Design review: a minibinder against a viral head-to-tail stopper

The target was a viral head-to-tail stopper protein. Its site consisted mainly of strands and loops, with a hydrophobic patch and several basic side chains.

Target sequence: MSVSETLTQEPEMSSTRKVQATNPHTGATTVRTSKSKVYTHALVVKQSAQESFILPAGTYTVPAKRVRGRHIRSYQTTLSFDEVVEAREESWAVWSFHTSYDAAAKAGRSEVSQSVTRNDEEKAIYGNLAAKRTPFIGDFEVVEVEVLDEGFNA

Starting binder, 67 residues: RLFSIYAMQRREIAALYIKDGGELSEDDAPPLLRELRGLDPDGFADNEDEALEEVRRLAAEVYAERQ

The predicted pose of the binder on its target:
Amino acid sequence: MSVSETLTQEPEMSSTRKVQATNPHTGATTVRTSKSKVYTHALVVKQSAQESFILPAGTYTVPAKRVRGRHIRSYQTTLSFDEVVEAREESWAVWSFHTSYDAAAKAGRSEVSQSVTRNDEEKAIYGNLAAKRTPFIGDFEVVEVEVLDEGFNA
Amino acid sequence: RLFSIYAMQRREIAALYIKDGGELSEDDAPPLLRELRGLDPDGFADNEDEALEEVRRLAAEVYAERQ
């Protein structure tokens, strides 16, 4: 490859990298295709079991939230009739792909921490109705990905 | 169904990350999913690629509605 083909670049139009993460708890695989990122690790999270409950009809206040430096205001919303919040079994899922172990681990710690915060917010909104709810994400693991296909050789 | 209470907030967050006609950068995908799944754990698919397709669909609907 001399000058012109390095920018190759060639499959150039479809230069892609395909990686696969295997969920160590279920054996299921998740594939991610990227154009520019070199993914090396995947975050796998434990989604906590949750009991069902009934959310009564009524008016609820959703608190304000700050996202990416932007303020999303508080608002009220009204449920016209009771809603069933369905039970959930504990499960593990491949959550996201990352370019390093440290990035994946940092994301995992953030998911667990934010899940605790959101669980607390839910209890502030729902009161005793949500007394038995637990943080949605209770734990995580980081796994290495497997390279399946590259539009450019590394 | 907790996602019905957060419906407006969910749309606003999606629109912060995905501009009209824009693509979601690979750097923005993890934080976006973190925000949306925190609001509605049952409202999105378990894996990232499927969840992102749902979010792209939602954002496209928001922008189509604004036309």

The binder's first helix ran from the patch around target Val62 and Leu79 toward Val67 and Ile72, while acidic residues later in the binder met target Arg32, Lys37, Arg68 and Arg88. All structures and outcomes were model predictions, so experiments might show different effects. Each variant was built on and compared with the working design, the best so far.

1. The short version for leucine 2 to glutamine with glutamate 48 to aspartate: far worse predicted binding. Leu2 had rested against target Val85 and Tyr126, while Glu48 had formed a salt bridge with target Arg32 and a hydrogen bond to the Phe97 backbone. The variant had no reliable placement. Added polarity at 2 or shorter reach at 48 could have been responsible.

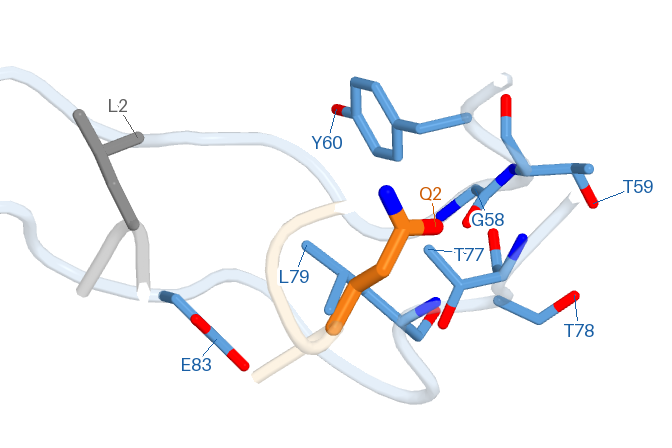
Leucine 2 to glutamine, overlaid on the earlier pose near target Tyr60, Leu79 and Glu83, with the old side chain gray, the new orange and target residues blue. The close-ups each come from a single predicted structure, whose polar contacts are dashed; the text counts only contacts that most of the models share.

2. The takeaway for tyrosine 17 to aspartate was that predicted binding deteriorated sharply. The ring, in the first helix, had lain against target Val67 and Arg68. A small acid probably could not replace that surface, even beside an arginine.

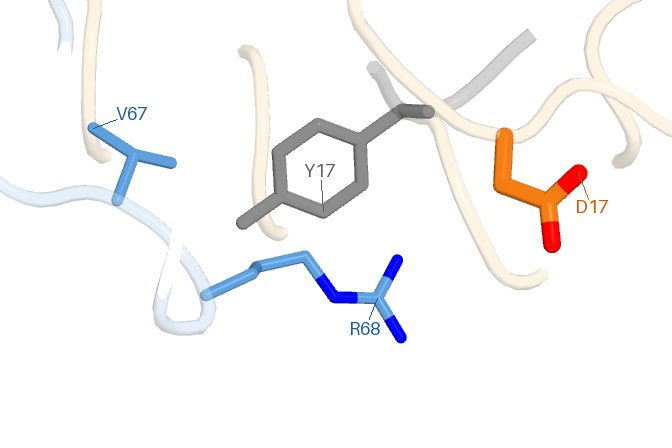
Tyrosine 17 to aspartate, overlaid on the earlier pose near target Val67 and Arg68.

3. With glutamate 26 changed to tryptophan, recognition of the target was expected to deteriorate greatly. This loop glutamate had touched target Ser34 and Lys37 and hydrogen-bonded to the Lys35 backbone. A bulky indole presumably suited that polar stretch poorly.

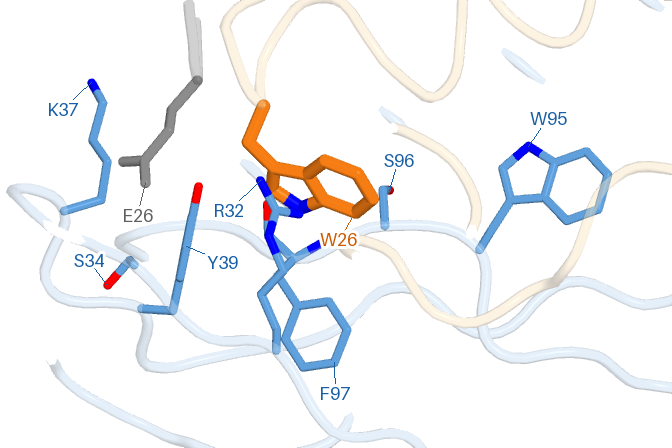
Glutamate 26 to tryptophan, overlaid on the earlier pose near target Ser34, Lys37 and Trp95.

4. In short, proline 41 to arginine gave far worse predicted binding. The loop proline had sat against target Phe136, and a flexible, charged side chain may have sacrificed both that fit and the loop's shape.

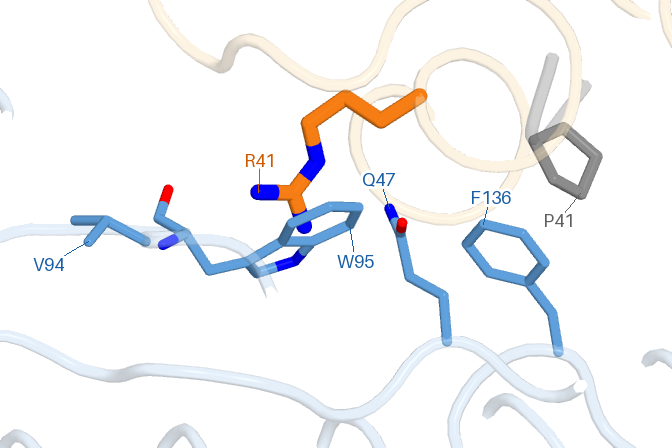
Proline 41 to arginine, overlaid on the earlier pose near target Trp95 and Phe136.

5. For arginine 34 to isoleucine with glutamate 48 to tyrosine, the takeaway was that modelled binding deteriorated. Arg34, in the second helix, had only grazed target Ser110, Glu111 and Gln114. Tyrosine could not keep the third helix's Glu48 salt bridge to target Arg32, a plausible cost, though neither replacement was tested alone.

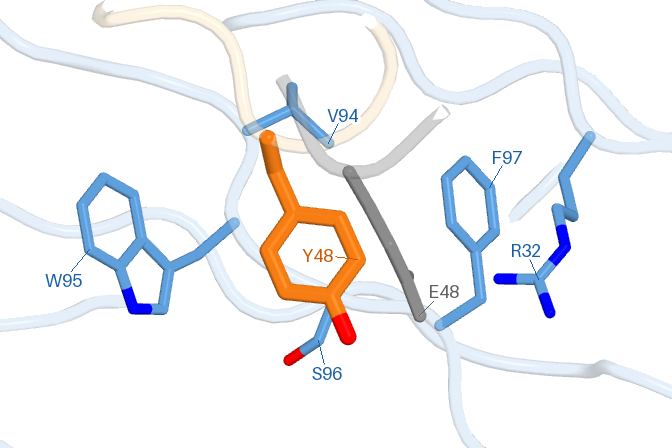
Glutamate 48 to tyrosine, overlaid on the earlier pose near target Arg32 and Phe97.

6. With isoleucine 5 to glutamate and glutamate 26 to aspartate, recognition was predicted to fall steeply. Ile5 had nestled among target Tyr60, Val62, Thr77, Leu79 and Tyr126, where burying a charge would probably be costly. The shorter Asp26 may also have fallen short of the target's Lys35 backbone.

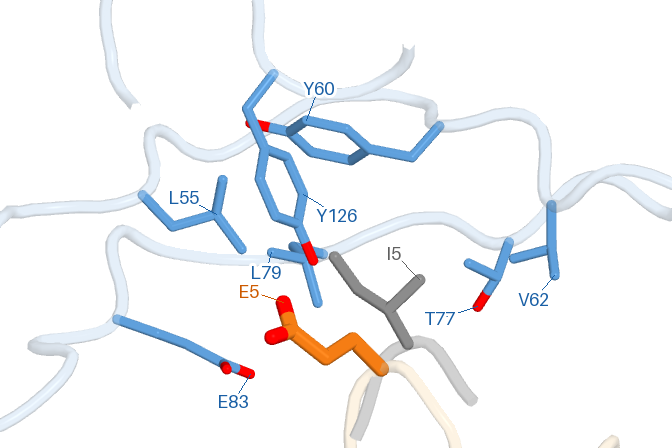
Isoleucine 5 to glutamate, overlaid on the earlier pose near target Tyr60, Val62 and Leu79.

7. The short version for leucine 16 to isoleucine: better predicted binding. Isoleucine kept this first-helix position's contacts with target Val67, Arg70 and Ile72 and added Arg68, suggesting that its branching fitted better. Binder Asp49 lost its salt bridge to target Arg32, yet the variant became the working design.

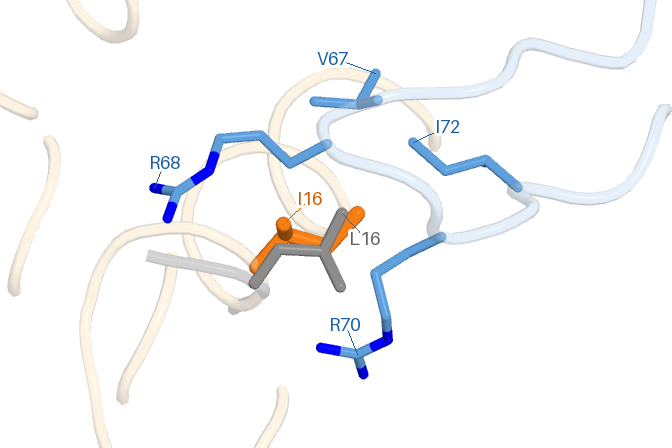
Leucine 16 to isoleucine beside target Val67, Arg68, Arg70 and Ile72.

8. The takeaway for proline 30 to glutamate was a large decline in predicted binding. Pro30 had made no consistent target contact, so contacts did not explain the result. It may have shaped the beginning of the second helix.

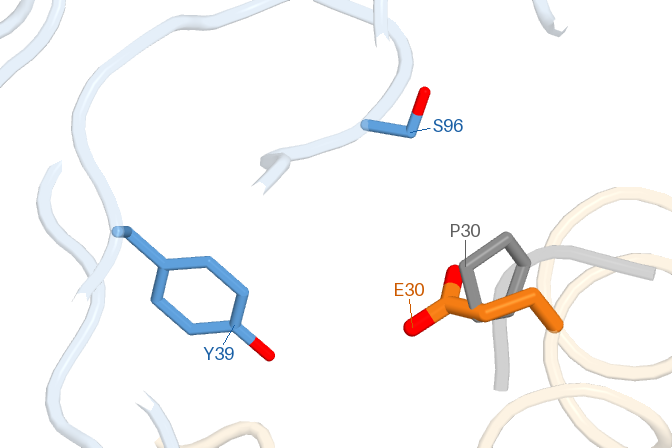
Proline 30 to glutamate, shown with target Tyr39 and Ser96.

9. On changing aspartate 28 to proline, recognition was expected to deteriorate severely. The replacement removed the acid that had paired with target Arg68, and proline may also have distorted the second helix.

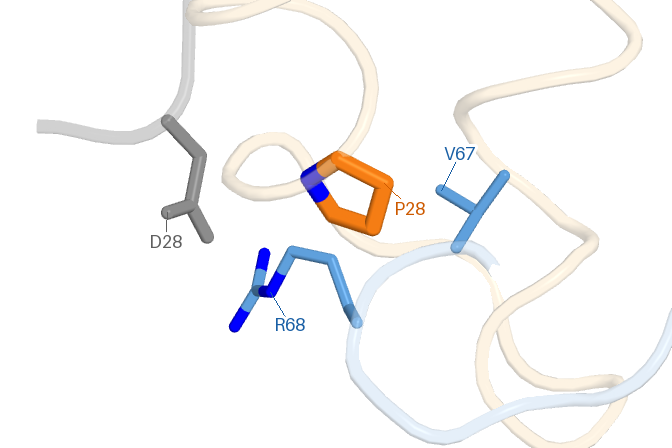
Aspartate 28 to proline, overlaid on the earlier pose near target Val67 and Arg68.

10. In brief, isoleucine 5 to valine with aspartate 49 to methionine gave much worse computed binding. In the working design, Ile5 had pressed against target Thr77, Leu79 and Tyr126, whereas Asp49 had merely brushed target Val31. Valine may have underfilled the patch, but its effect could not be separated from methionine's.

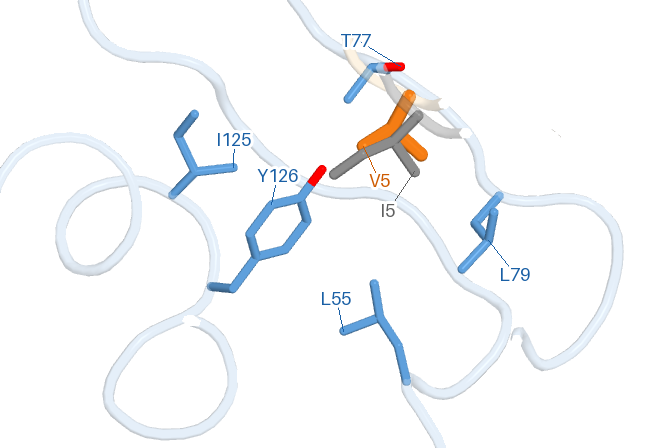
Isoleucine 5 to valine beside target Thr77, Leu79 and Tyr126.

11. For glutamate 12 to leucine with proline 41 to phenylalanine, the upshot was far weaker predicted binding. Glu12 had leaned on target Ile72, and Pro41 on target Phe136. Although both partners were nonpolar, adding hydrophobic side chains did not help, perhaps because the binder's loop needed proline.

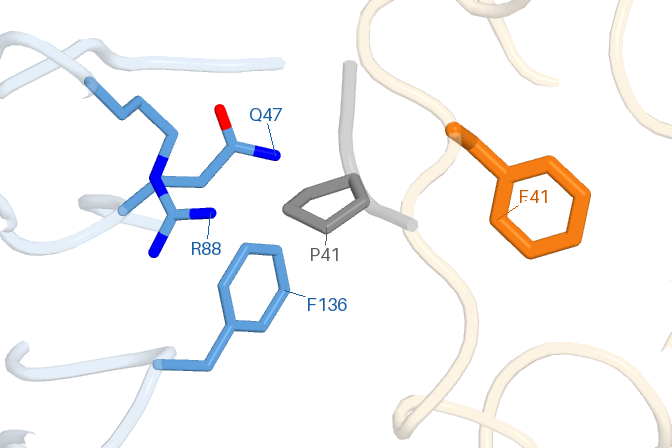
Proline 41 to phenylalanine, overlaid on the earlier pose near target Gln47, Arg88 and Phe136.

12. With isoleucine 13 changed to histidine, modelled recognition deteriorated greatly. Ile13 had met target Val67 and Ile72 from the first helix. A flat, polar imidazole was probably a poor match for those aliphatic side chains.

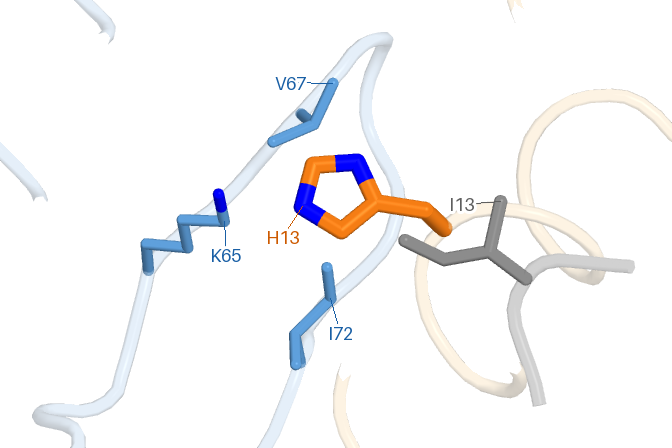
Isoleucine 13 to histidine beside target Lys65, Val67 and Ile72.

13. The short version for asparagine 47 to glutamate: far worse predicted binding. Asn47 had only skimmed target Thr30 and Val31, too little to explain the loss. It may have supported the turn into the third helix.

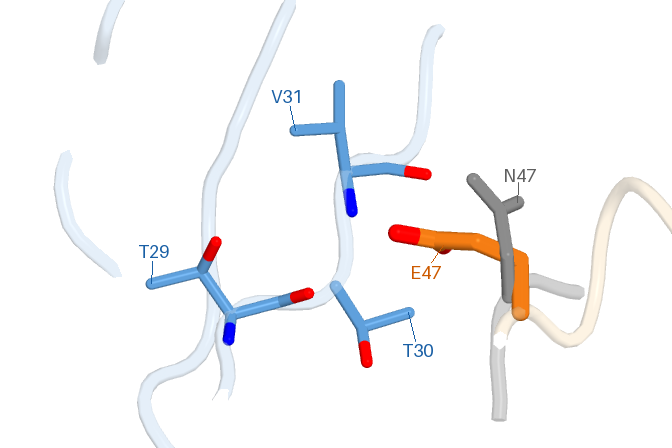
Asparagine 47 to glutamate, overlaid on the earlier pose near target Thr30 and Val31.

14. The takeaway for arginine 37 to isoleucine was that computed binding dropped steeply. From the second helix, Arg37 had lain along target Trp95 and hydrogen-bonded to its backbone. Isoleucine's shorter side chain had no donor, a likely reason for the loss.

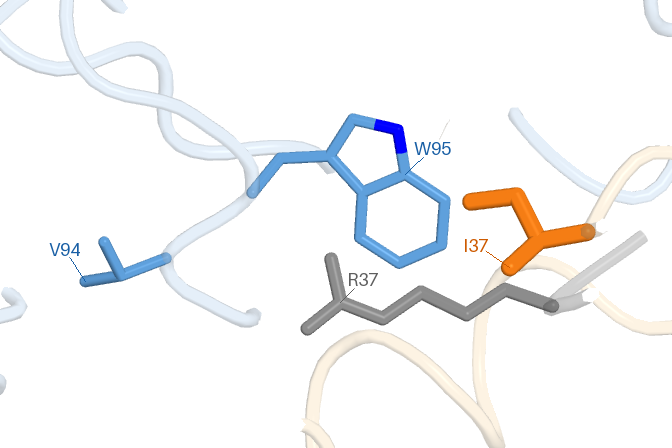
Arginine 37 to isoleucine, overlaid on the earlier pose near target Val94 and Trp95.

15. On changing proline 41 to isoleucine, recognition was predicted to become far poorer. As with arginine and phenylalanine, no dependable bound arrangement emerged. Together these variants suggested that proline's compact ring and backbone constraint mattered more beside target Phe136 than hydrophobicity alone.

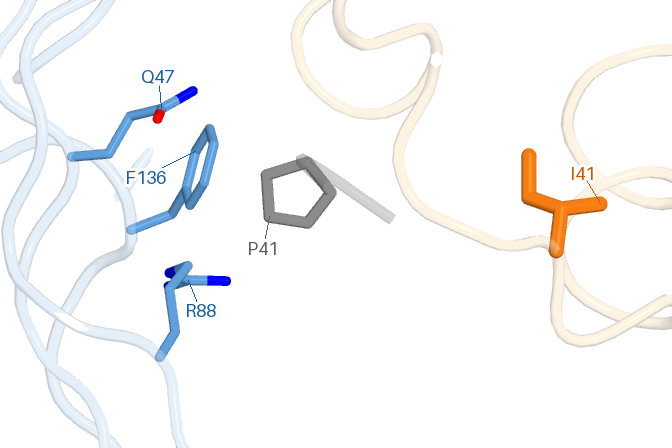
Proline 41 to isoleucine, overlaid on the earlier pose near target Gln47, Arg88 and Phe136.

16. In short, glutamine 9 to aspartate gave much worse predicted binding. Gln9, in the first helix, had hydrogen-bonded to the target's Pro63 backbone and contacted Lys65, Ile72 and Tyr75. Aspartate probably lacked both the reach and the donor needed for that carbonyl.

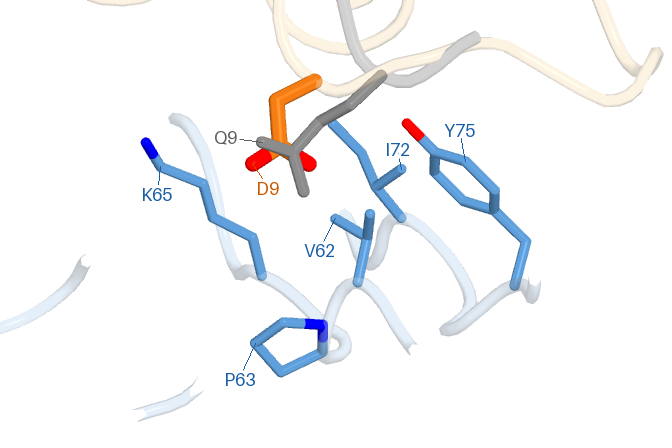
Glutamine 9 to aspartate, overlaid on the earlier pose near target Pro63, Lys65 and Tyr75.

17. The takeaway for proline 31 to glutamate was that predicted binding improved. Pro31 had made no lasting target contact, whereas Glu31 formed a salt bridge with target Arg68. Either that pairing or relieving the second helix of this proline could have helped. Glu31 joined Ile16 in the working design.

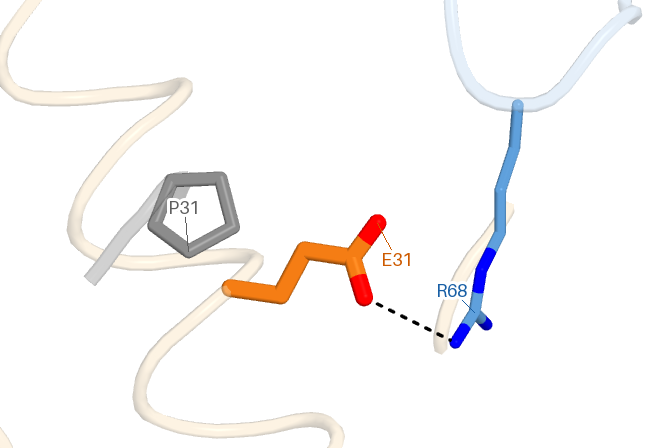
Proline 31 to glutamate beside target Arg68.

18. With methionine 8 to aspartate and glutamate 31 to lysine, recognition was expected to improve. Asp8 kept methionine's contact with target Tyr75, while Lys31 traded the salt bridge for a like charge near target Arg68. Binder Gln9 gained contact with target Ile72 and a hydrogen bond to the Arg73 backbone, and binder Glu12 gained one to Tyr75. Binder Ile5 and Gln9 lost their backbone bonds to Tyr75, and Gln9 left target Lys65. This resettling of the first helix may have outweighed the repulsion, though neither replacement could be credited alone. Both were kept.

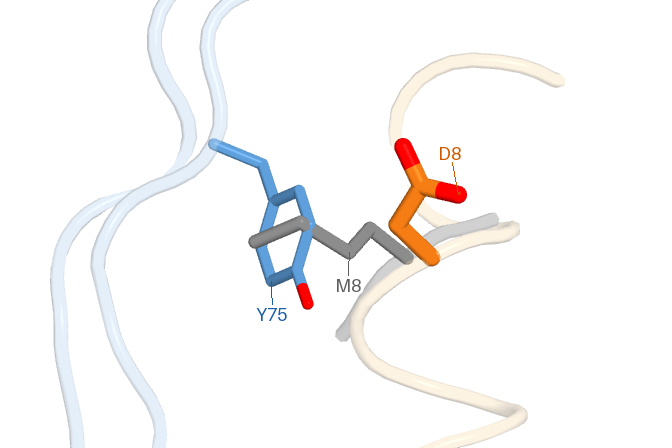
Methionine 8 to aspartate beside target Tyr75.

Variant 18 ranked best overall, with far better predicted binding than the start and a confidently modelled interface. Its net replacements were methionine 8 to aspartate, leucine 16 to isoleucine and proline 31 to lysine.

Final sequence: RLFSIYADQRREIAAIYIKDGGELSEDDAPKLLRELRGLDPDGFADNEDEALEEVRRLAAEVYAERQ

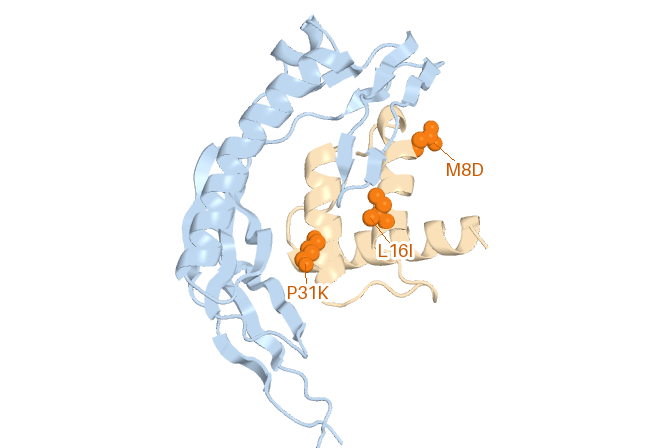
The final complex, with the target pale blue, the binder pale orange and side chains differing from the start as orange spheres.

The predictions favored an interface anchored by the binder's first helix: isoleucine at 5 for the hydrophobic patch, isoleucines at 13 and 16 and tyrosine at 17 around target Val67, and glutamine at 9 to bond with the target backbone. Elsewhere in the binder, they favored Glu26 against the polar loop, Asp28 facing target Arg68, Arg37 along target Trp95 and Pro41 against target Phe136. Glu48 facing target Arg32 also appeared useful, although it, like Ile5, was changed only in paired replacements.

Binder position 31 accepted either charge in the combinations tried, so its salt bridge seemed dispensable. The predictions argued against making the hydrophobic anchors polar, shortening hydrogen-bonding side chains, or treating binder Pro30 and Asn47 as free to change simply because they made little contact.